Biochemist: How does this nanobody sit on its target, an alpha/beta hydrolase fold protein from Mycolicibacterium smegmatis?

Target: MLLPHDESGTGPTVVLLHARPTDRRMWREHLPLLAAAGHRAIALDLPGYGDAVLPEGHDTTPADDVFATLDALDVDRFTLVGNSLGALVGLQTAVAAPARVDGLLSIGTGATINLLLSN

Starting nanobody: QVKLEESGGGLVQAGRSLRLSCAASEHLSGYDVMGWFRQAPGKERESVAVIFLEDDTTSYADSVKGRFTISRDNAKKTLYLQMNSLKPEDTAVYYCAAFNVDDSSKQSWGQGTQVTVSS

Structure prediction before any mutation:
Amino acid sequence: MLLPHDESGTGPTVVLLHARPTDRRMWREHLPLLAAAGHRAIALDLPGYGDAVLPEGHDTTPADDVFATLDALDVDRFTLVGNSLGALVGLQTAVAAPARVDGLLSIGTGATINLLLSN
Amino acid sequence: QVKLEESGGGLVQAGRSLRLSCAASEHLSGYDVMGWFRQAPGKERESVAVIFLEDDTTSYADSVKGRFTISRDNAKKTLYLQMNSLKPEDTAVYYCAAFNVDDSSKQSWGQGTQVTVSS
């Protein structure tokens, strides 16, 4: 499915993935900061959250839906930033297509964690 | 905190199979992902397969899809990698890892096991 999203800025793409039980609006204050820093910031609703109502017969993974959405936005390479659920989906995405993922960061309590365990 | 020990590596002819095991010293309370990673000589470490401990959802690198299967036995605290149709390109040190995406203090790596695939 194509995921609802908010977007700000131009330049190297940063994709923001929210935690349970929130949605893309968790990142509303981050989008303008990333845009001001010279990035194309894209915050997605993960399947079943926010405006991402699951269609009947939905049989794709969250990572599949992330790829479909980014392809529709003409995004080839990107950095992933996630929190909790978003970090897990980010890891699933990075394992499936490492050549497309320039970075994978988890924003946890008290720290930013680099999850590109492969480099 | 958890200690991980890999076993099952060795020298094998191309087209044959191996099964890697990773024994955990304790239950993986507080971890949310386990996985297999590999590093070939002169290359960066790469992800091979991960399993999400909440629901056993899996993700595979494209280079191993259809040939490798990650699985676990929670009662035995053991992670497996079934490697079928081995190729010389699969030659690497294979590492087991367990981690929590929100907590960098919960990241454990095994010592690695060598897999060598001869043509």
């Amino acid at each position: 499915m194509l995921l609802p999203h908010d977007e700000s800025g131009t330049g190297p793409t940063v994709v923001l993935l929210h935690a349970r039980p929130t949605d893309r609006r968790m990142w509303r204050e981050h989008l303008p900061l990333l845009a001001a820093a010279g990035h194309r910031a894209i915050a997605l609703d993960l399947p079943g959250y926010g405006d991402a109502v699951l269609p009947e017969g939905h049989d794709t993974t969250p990572a599949d839906d992330v790829f479909a959405t980014l392809d529709a936005l003409d995004v080839d390479r990107f950095t992933l930033v996630g929190n909790s659920l978003g970090a897990l989906v980010g890891l699933q995405t990075a394992v499936a297509a490492p050549a497309r993922v320039d970075g994978l960061l988890s924003i946890g309590t008290g720290a930013t964690i680099n999850l590109l365990l492969s480099n | 905190q958890v200690k991980l020990e890999e076993s099952g590596g060795g020298l094998v002819q191309a087209g044959r199979s191996l099964r890697l095991s990773c024994a955990a010293s304790e239950h993986l309370s507080g971890y949310d992902v386990m996985g297999w990673f590999r590093q070939a000589p002169g290359k960066e470490r790469e992800s091979v397969a991960v399993i999400f401990l909440e629901d056993d959802t899996t993700s595979y690198a494209d280079s191993v899809k259809g040939r490798f299967t990650i699985s676990r036995d929670n009662a035995k605290k053991t992670l497996y990698l079934q490697m079928n149709s081995l190729k010389p390109e699969d030659t690497a040190v294979y590492y087991c890892a367990a981690f929590n995406v929100d907590d960098s203090s919960k990241q454990s790596w095994g010592q690695g096991t060598q897999v060598t695939v001869s043509s």

Structural biologist: Numbering each chain sequentially, the binder's Val33, Val50, Phe52, Phe99 and Val101 cover a helical target patch around Leu88, Leu91 and Val95. Framework residues Phe37 and Trp109 meet Leu117 in a target loop. The structures, and each change's effect on binding, are computed rather than measured. Each candidate builds on the incumbent, the best design so far.

Biochemist: How would V50P+V101N change engagement? Val50 touches target Val95, while CDR3's Val101 nestles against target Ser84, Ala87, Leu88 and Leu115.

Structural biologist: It greatly weakens predicted engagement, leaving no reliable pose. Proline may distort the backbone, and asparagine may be too polar for that greasy patch.

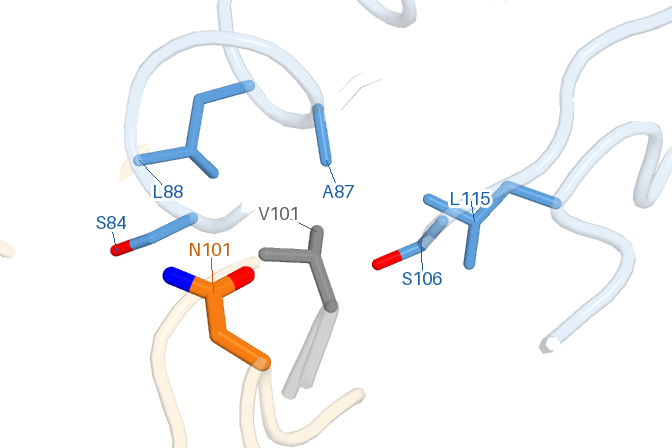
V101N overlaid on the earlier pose, old side chain gray and new orange, with target Ala87, Leu88 and Leu115 in blue. The close-ups each come from a single predicted structure, whose polar contacts are dashed; some don't hold up in repeat predictions, and the text doesn't count them.

Biochemist: Does T57S improve modelled binding? Thr57, in CDR2, only grazes target Gln92.

Structural biologist: Yes, predicted binding improves, and this becomes the incumbent. Ser57 has no consistent partner, so the contacts don't explain why.

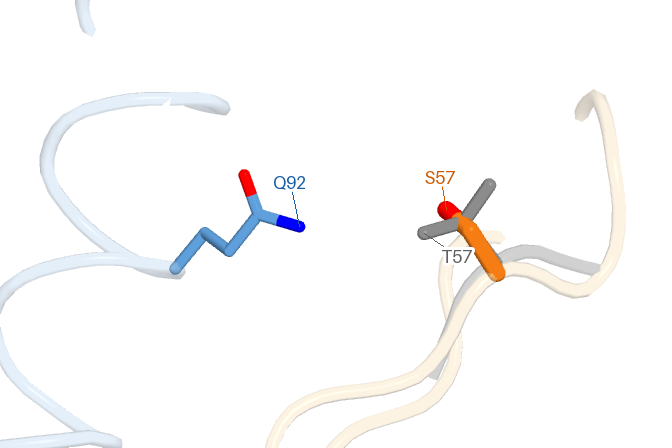
T57S beside target Gln92.

Biochemist: D32V+V50I+E54Q: good idea or bad? On the target, Asp32 brushes Leu88, Val50 meets Val95, and Glu54 forms a salt bridge with Arg20.

Structural biologist: Bad idea; predicted binding drops steeply, with no convincing placement. Glutamine lacks the charge to pair with arginine, a plausible cause, though the other changes could contribute.

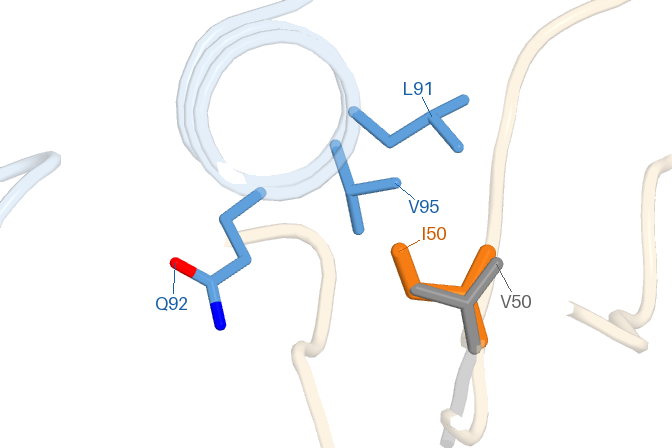
V50I near target Leu91, Gln92 and Val95.

Biochemist: True or false: D32N+F52L+T58I is predicted to bind less tightly than the incumbent. Phe52 rests on target Leu88 and Gln92, which Asp32 and Thr58 respectively skim.

Structural biologist: False; it is predicted to bind more tightly, and all three changes stay. Their contacts persist, while Val50 reaches target Leu91 and Ser57 hydrogen-bonds to target Gln92. Perhaps the smaller leucine lets CDR2 settle closer, but no change is isolated.

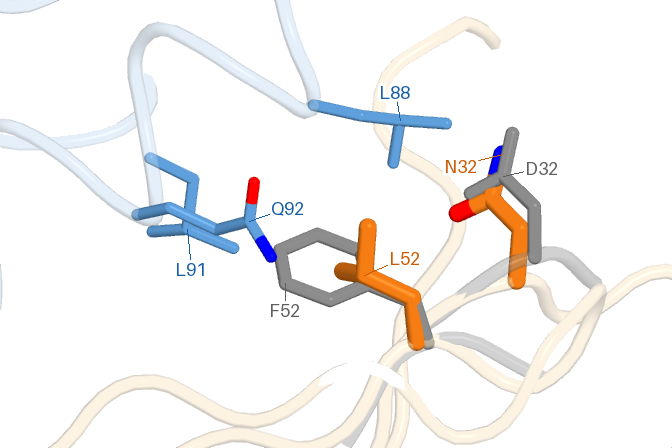
F52L and D32N with target Leu88, Leu91 and Gln92.

Biochemist: What would S59Q+V101S+D102M do to engagement? Ser59 and Asp102 hydrogen-bond to the target backbone at Gln92 and Ser84 respectively. Val101 now touches target Ala87, Leu88 and Leu116.

Structural biologist: Modelled engagement weakens sharply, and no dependable complex emerges. Serine probably sacrifices hydrophobic packing, and methionine cannot reproduce aspartate's hydrogen bonding.

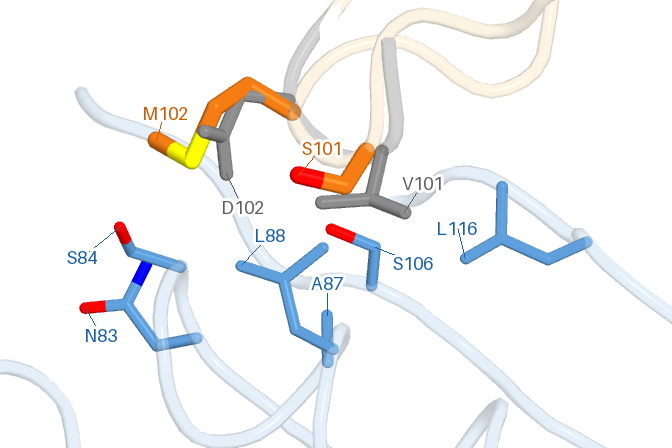
V101S and D102M overlaid on the earlier pose, near target Ser84, Ala87 and Leu88.

Biochemist: Is computed binding better with D56G+S57T+I58P? Asp56 has no stable contact, Ser57 bonds to target Gln92, and Ile58 grazes it.

Structural biologist: No, predicted binding declines. Thr57 merely brushes that glutamine, and Gly56 and Pro58 have no lasting partners. Despite new CDR3 bonds to target Asn114, Leu52 loses target Gln92, and Ser59 loses its hydrogen bond and its hold on target Val95. Glycine and proline may reshape CDR2.

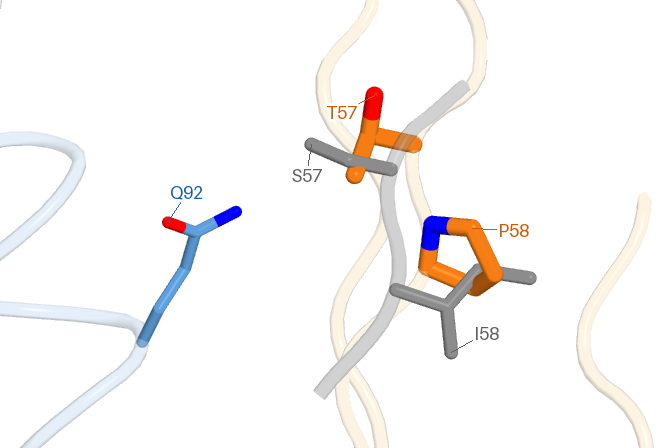
S57T and I58P beside target Gln92.

Biochemist: Good or bad idea: E54S+S104L? Glu54 pairs with target Arg20, and Ser104 hydrogen-bonds to target Asn114.

Structural biologist: Bad; computed binding falls a long way. Leu104 lies against target Asn114 and Leu116, but the salt bridge disappears and Asp102 releases target Ser84. The added packing apparently cannot repay those polar losses.

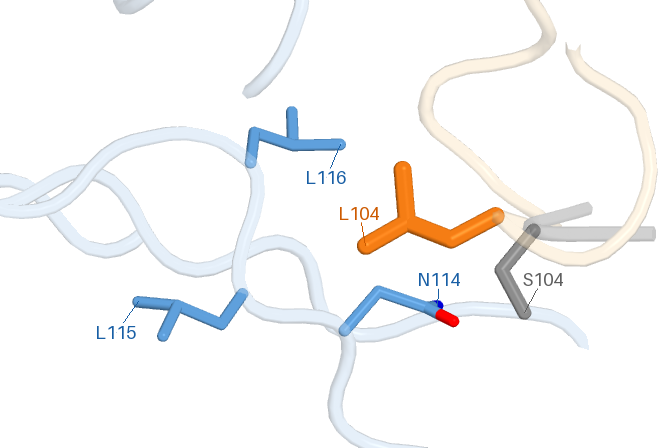
S104L with target Asn114, Leu115 and Leu116.

Biochemist: True or false: V33M+S104Y loosens predicted binding. CDR1's Val33 sits on target Leu91, and Ser104 bonds to target Asn114.

Structural biologist: True, by a wide predicted margin, with no trustworthy pose. Both replacements are bulkier, so crowding is possible.

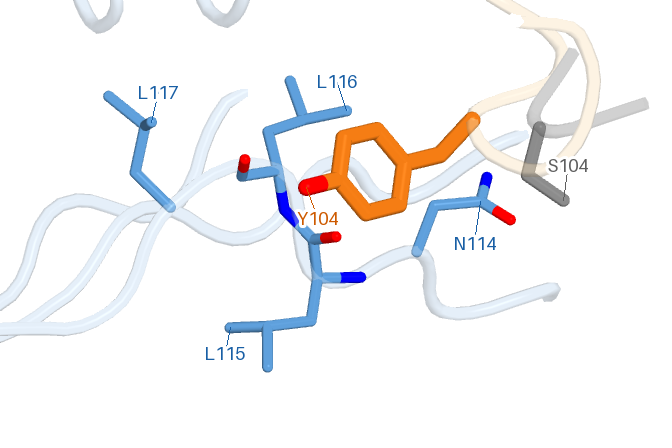
S104Y overlaid on the earlier pose, beside target Asn114 through Leu117.

Biochemist: How would V33L+L52F+D102P affect engagement? On the target, Val33 touches Leu91, Leu52 meets Leu88 and Gln92, and Asp102 bonds to Ser84.

Structural biologist: Predicted engagement is far weaker and the placement uncertain. Phenylalanine fits the starting pose, so suspicion falls more on extra bulk at 33 or proline constraining CDR3.

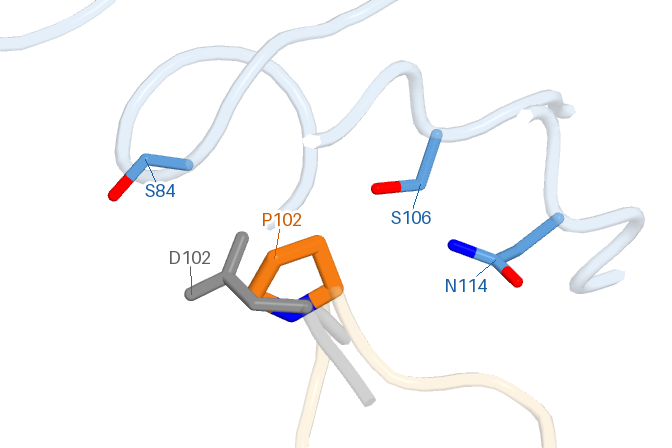
D102P overlaid on the earlier pose, near target Ser84, Ser106 and Asn114.

Biochemist: Does V50M+L52K+S57Q improve on the incumbent? Along the target helix, Val50 covers Leu91 and Val95, Leu52 covers Leu88 and Gln92, and Ser57 bonds to Gln92.

Structural biologist: No, computed binding declines severely, without a credible pose. Lysine's charge probably suits the leucine surface poorly, and the longer side chains may not fit.

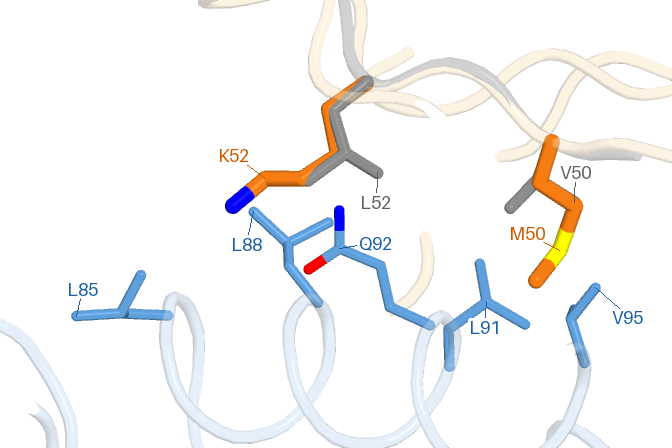
V50M and L52K overlaid on the earlier pose, facing target Leu88, Leu91 and Val95.

Biochemist: Is N32Y alone a good idea? Asn32 only skims target Leu88.

Structural biologist: A bad one; predicted binding plunges, and no clear pose remains. The position matters despite its light contact, perhaps because a ring crowds the interface or disturbs CDR1.

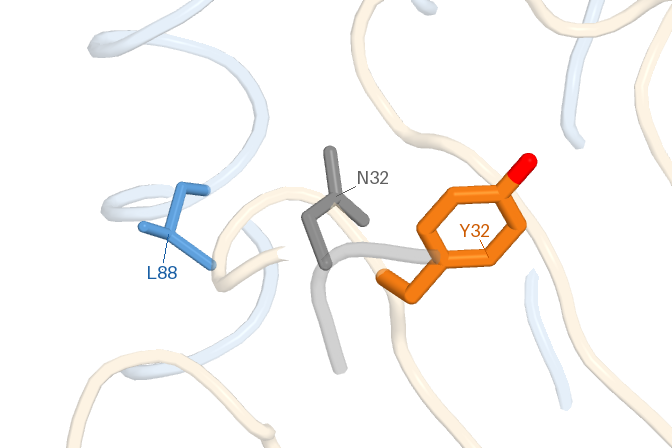
N32Y beside target Leu88.

Biochemist: True or false: S57A+V101T+D102T is expected to bind less tightly. Ser57 and Asp102 bond to target Gln92 and Ser84 respectively, and Val101 occupies the patch by target Ala87 and Leu88.

Structural biologist: True; predicted binding is much weaker, with the pose unresolved. Alanine lacks serine's hydroxyl, and threonine at 101, though shaped like valine, may bring unwelcome polarity.

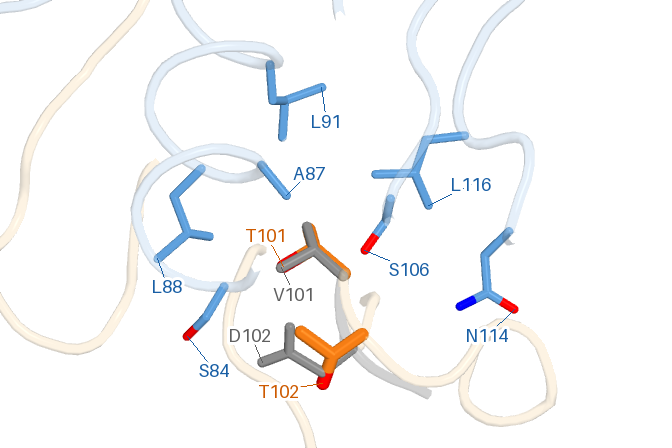
V101T and D102T overlaid on the earlier pose, near target Ser84, Ala87 and Leu88.

Biochemist: What does I58L+Q107L do to engagement? Ile58 grazes target Gln92, and CDR3's Gln107 has no regular partner.

Structural biologist: It strengthens predicted engagement, making this candidate the incumbent. Leu58 still only grazes, but Leu107 and Phe37 now press on target Leu117, and framework Arg45 bonds backbone to backbone with target Ser118. Covering that loop leucine plausibly outweighs losing Val101's contact with target Leu116 and Ser104's bond to target Asn114.

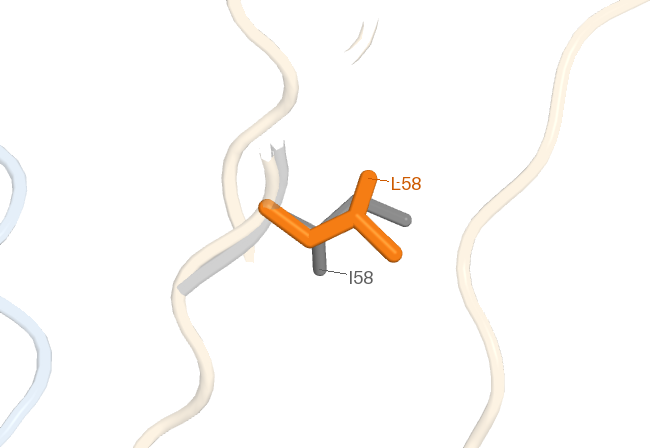
I58L, with no target residue near enough to draw.

Biochemist: Is L58I+S104D+S105E expected to bind better? Leu58 brushes target Gln92, Ser104 now touches target Ile113, and Ser105 lacks a steady contact.

Structural biologist: Yes, predicted binding improves, and these changes carry forward. Asp104 keeps the same neighbour and neither new acid gains a salt bridge, so the contacts leave this unexplained.

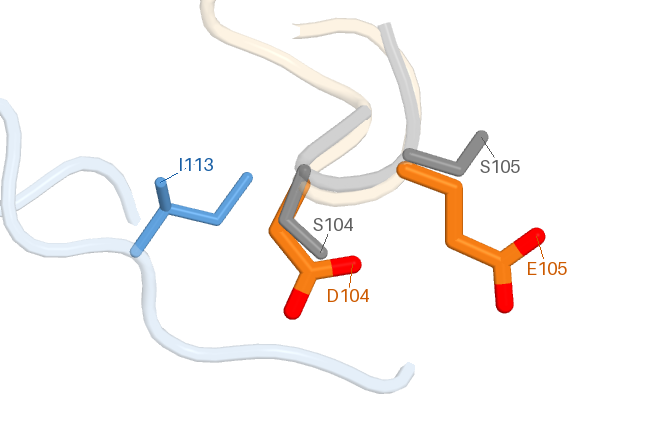
S104D and S105E near target Ile113.

Biochemist: S59L+F99Y+L107Y: good or bad? Ser59 holds target Gln92 and Val95. Phe99 spans target Leu91, Leu115 and Leu117, sharing the last with Leu107.

Structural biologist: Bad; expected binding drops heavily. The pose shifts: Leu59 meets target Ala94, Val95 and Leu115, Tyr99 target Ala111 and Ile113, and Tyr107 target Gly110. Losing serine's hydrogen bond and adding hydroxyls among leucines may unseat the binder.

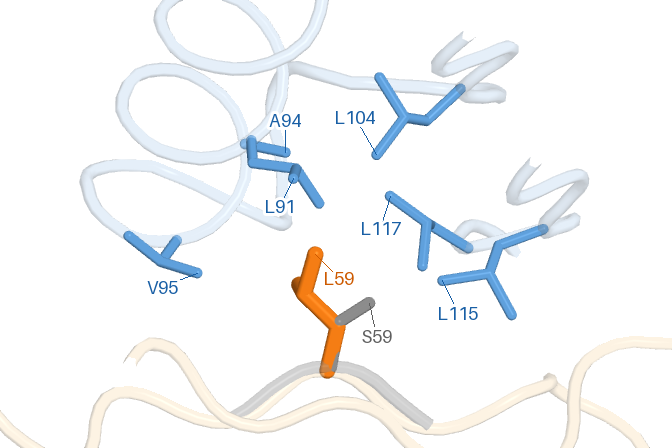
S59L with the old binder overlaid on the new pose, near target Ala94, Val95 and Leu115.

Biochemist: True or false: L52P+S59A+F99L weakens modelled binding. Leu52 touches target Leu88 and Gln92, Ser59 bonds to that glutamine's backbone, and Phe99 bridges the target's helix and loop leucines.

Structural biologist: True, and the predicted loss is large. Pro52 retains only target Leu88, Ala59 packs without the hydrogen bond, and Leu99 scarcely reaches target Leu91 and Leu116. New contacts appear elsewhere, but Glu54's salt bridge and Arg45's grip on the loop vanish. Leucine may be too small to replace the ring.

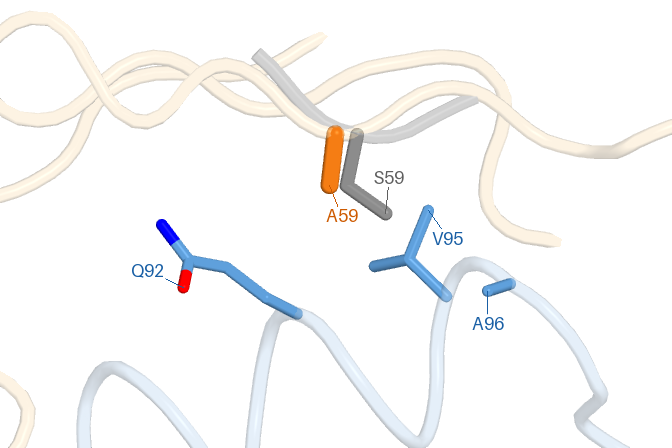
S59A beside target Gln92, Val95 and Ala96.

Biochemist: Which design is best overall?

Structural biologist: The one carrying D32N+F52L+T57S+T58I+S104D+S105E+Q107L, predicted to bind far better than the start, with a confidently modelled interface.

Its sequence: QVKLEESGGGLVQAGRSLRLSCAASEHLSGYNVMGWFRQAPGKERESVAVILLEDDSISYADSVKGRFTISRDNAKKTLYLQMNSLKPEDTAVYYCAAFNVDDDEKLSWGQGTQVTVSS

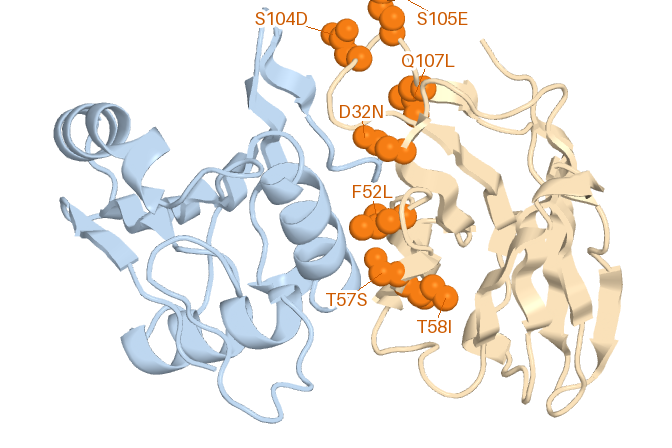
The final complex, target pale blue and binder pale orange, with side chains that differ from the start as orange spheres.

Biochemist: So what does this target want from a binder?

Structural biologist: The predictions favor closely sized hydrophobic side chains. The binder's Val33, Val50, Leu52 and Val101 cover the helical patch, Phe37, Leu107 and Trp109 gather around target Leu117, and Phe99 links the two regions. Polar anchors surround them: Glu54 for target Arg20, serines at 57 and 59 for target Gln92, and Arg45 for the loop backbone. Asp102 stays against target Ser84, and acids are accommodated at binder positions 104 and 105.

The predictions disfavor tyrosine at binder position 32. Less certainly, because those changes come in groups, they disfavor extra bulk at 33 or 50, charge at 52, polarity at 101, prolines in the binding loops, and giving up Glu54, Ser59 or Phe99.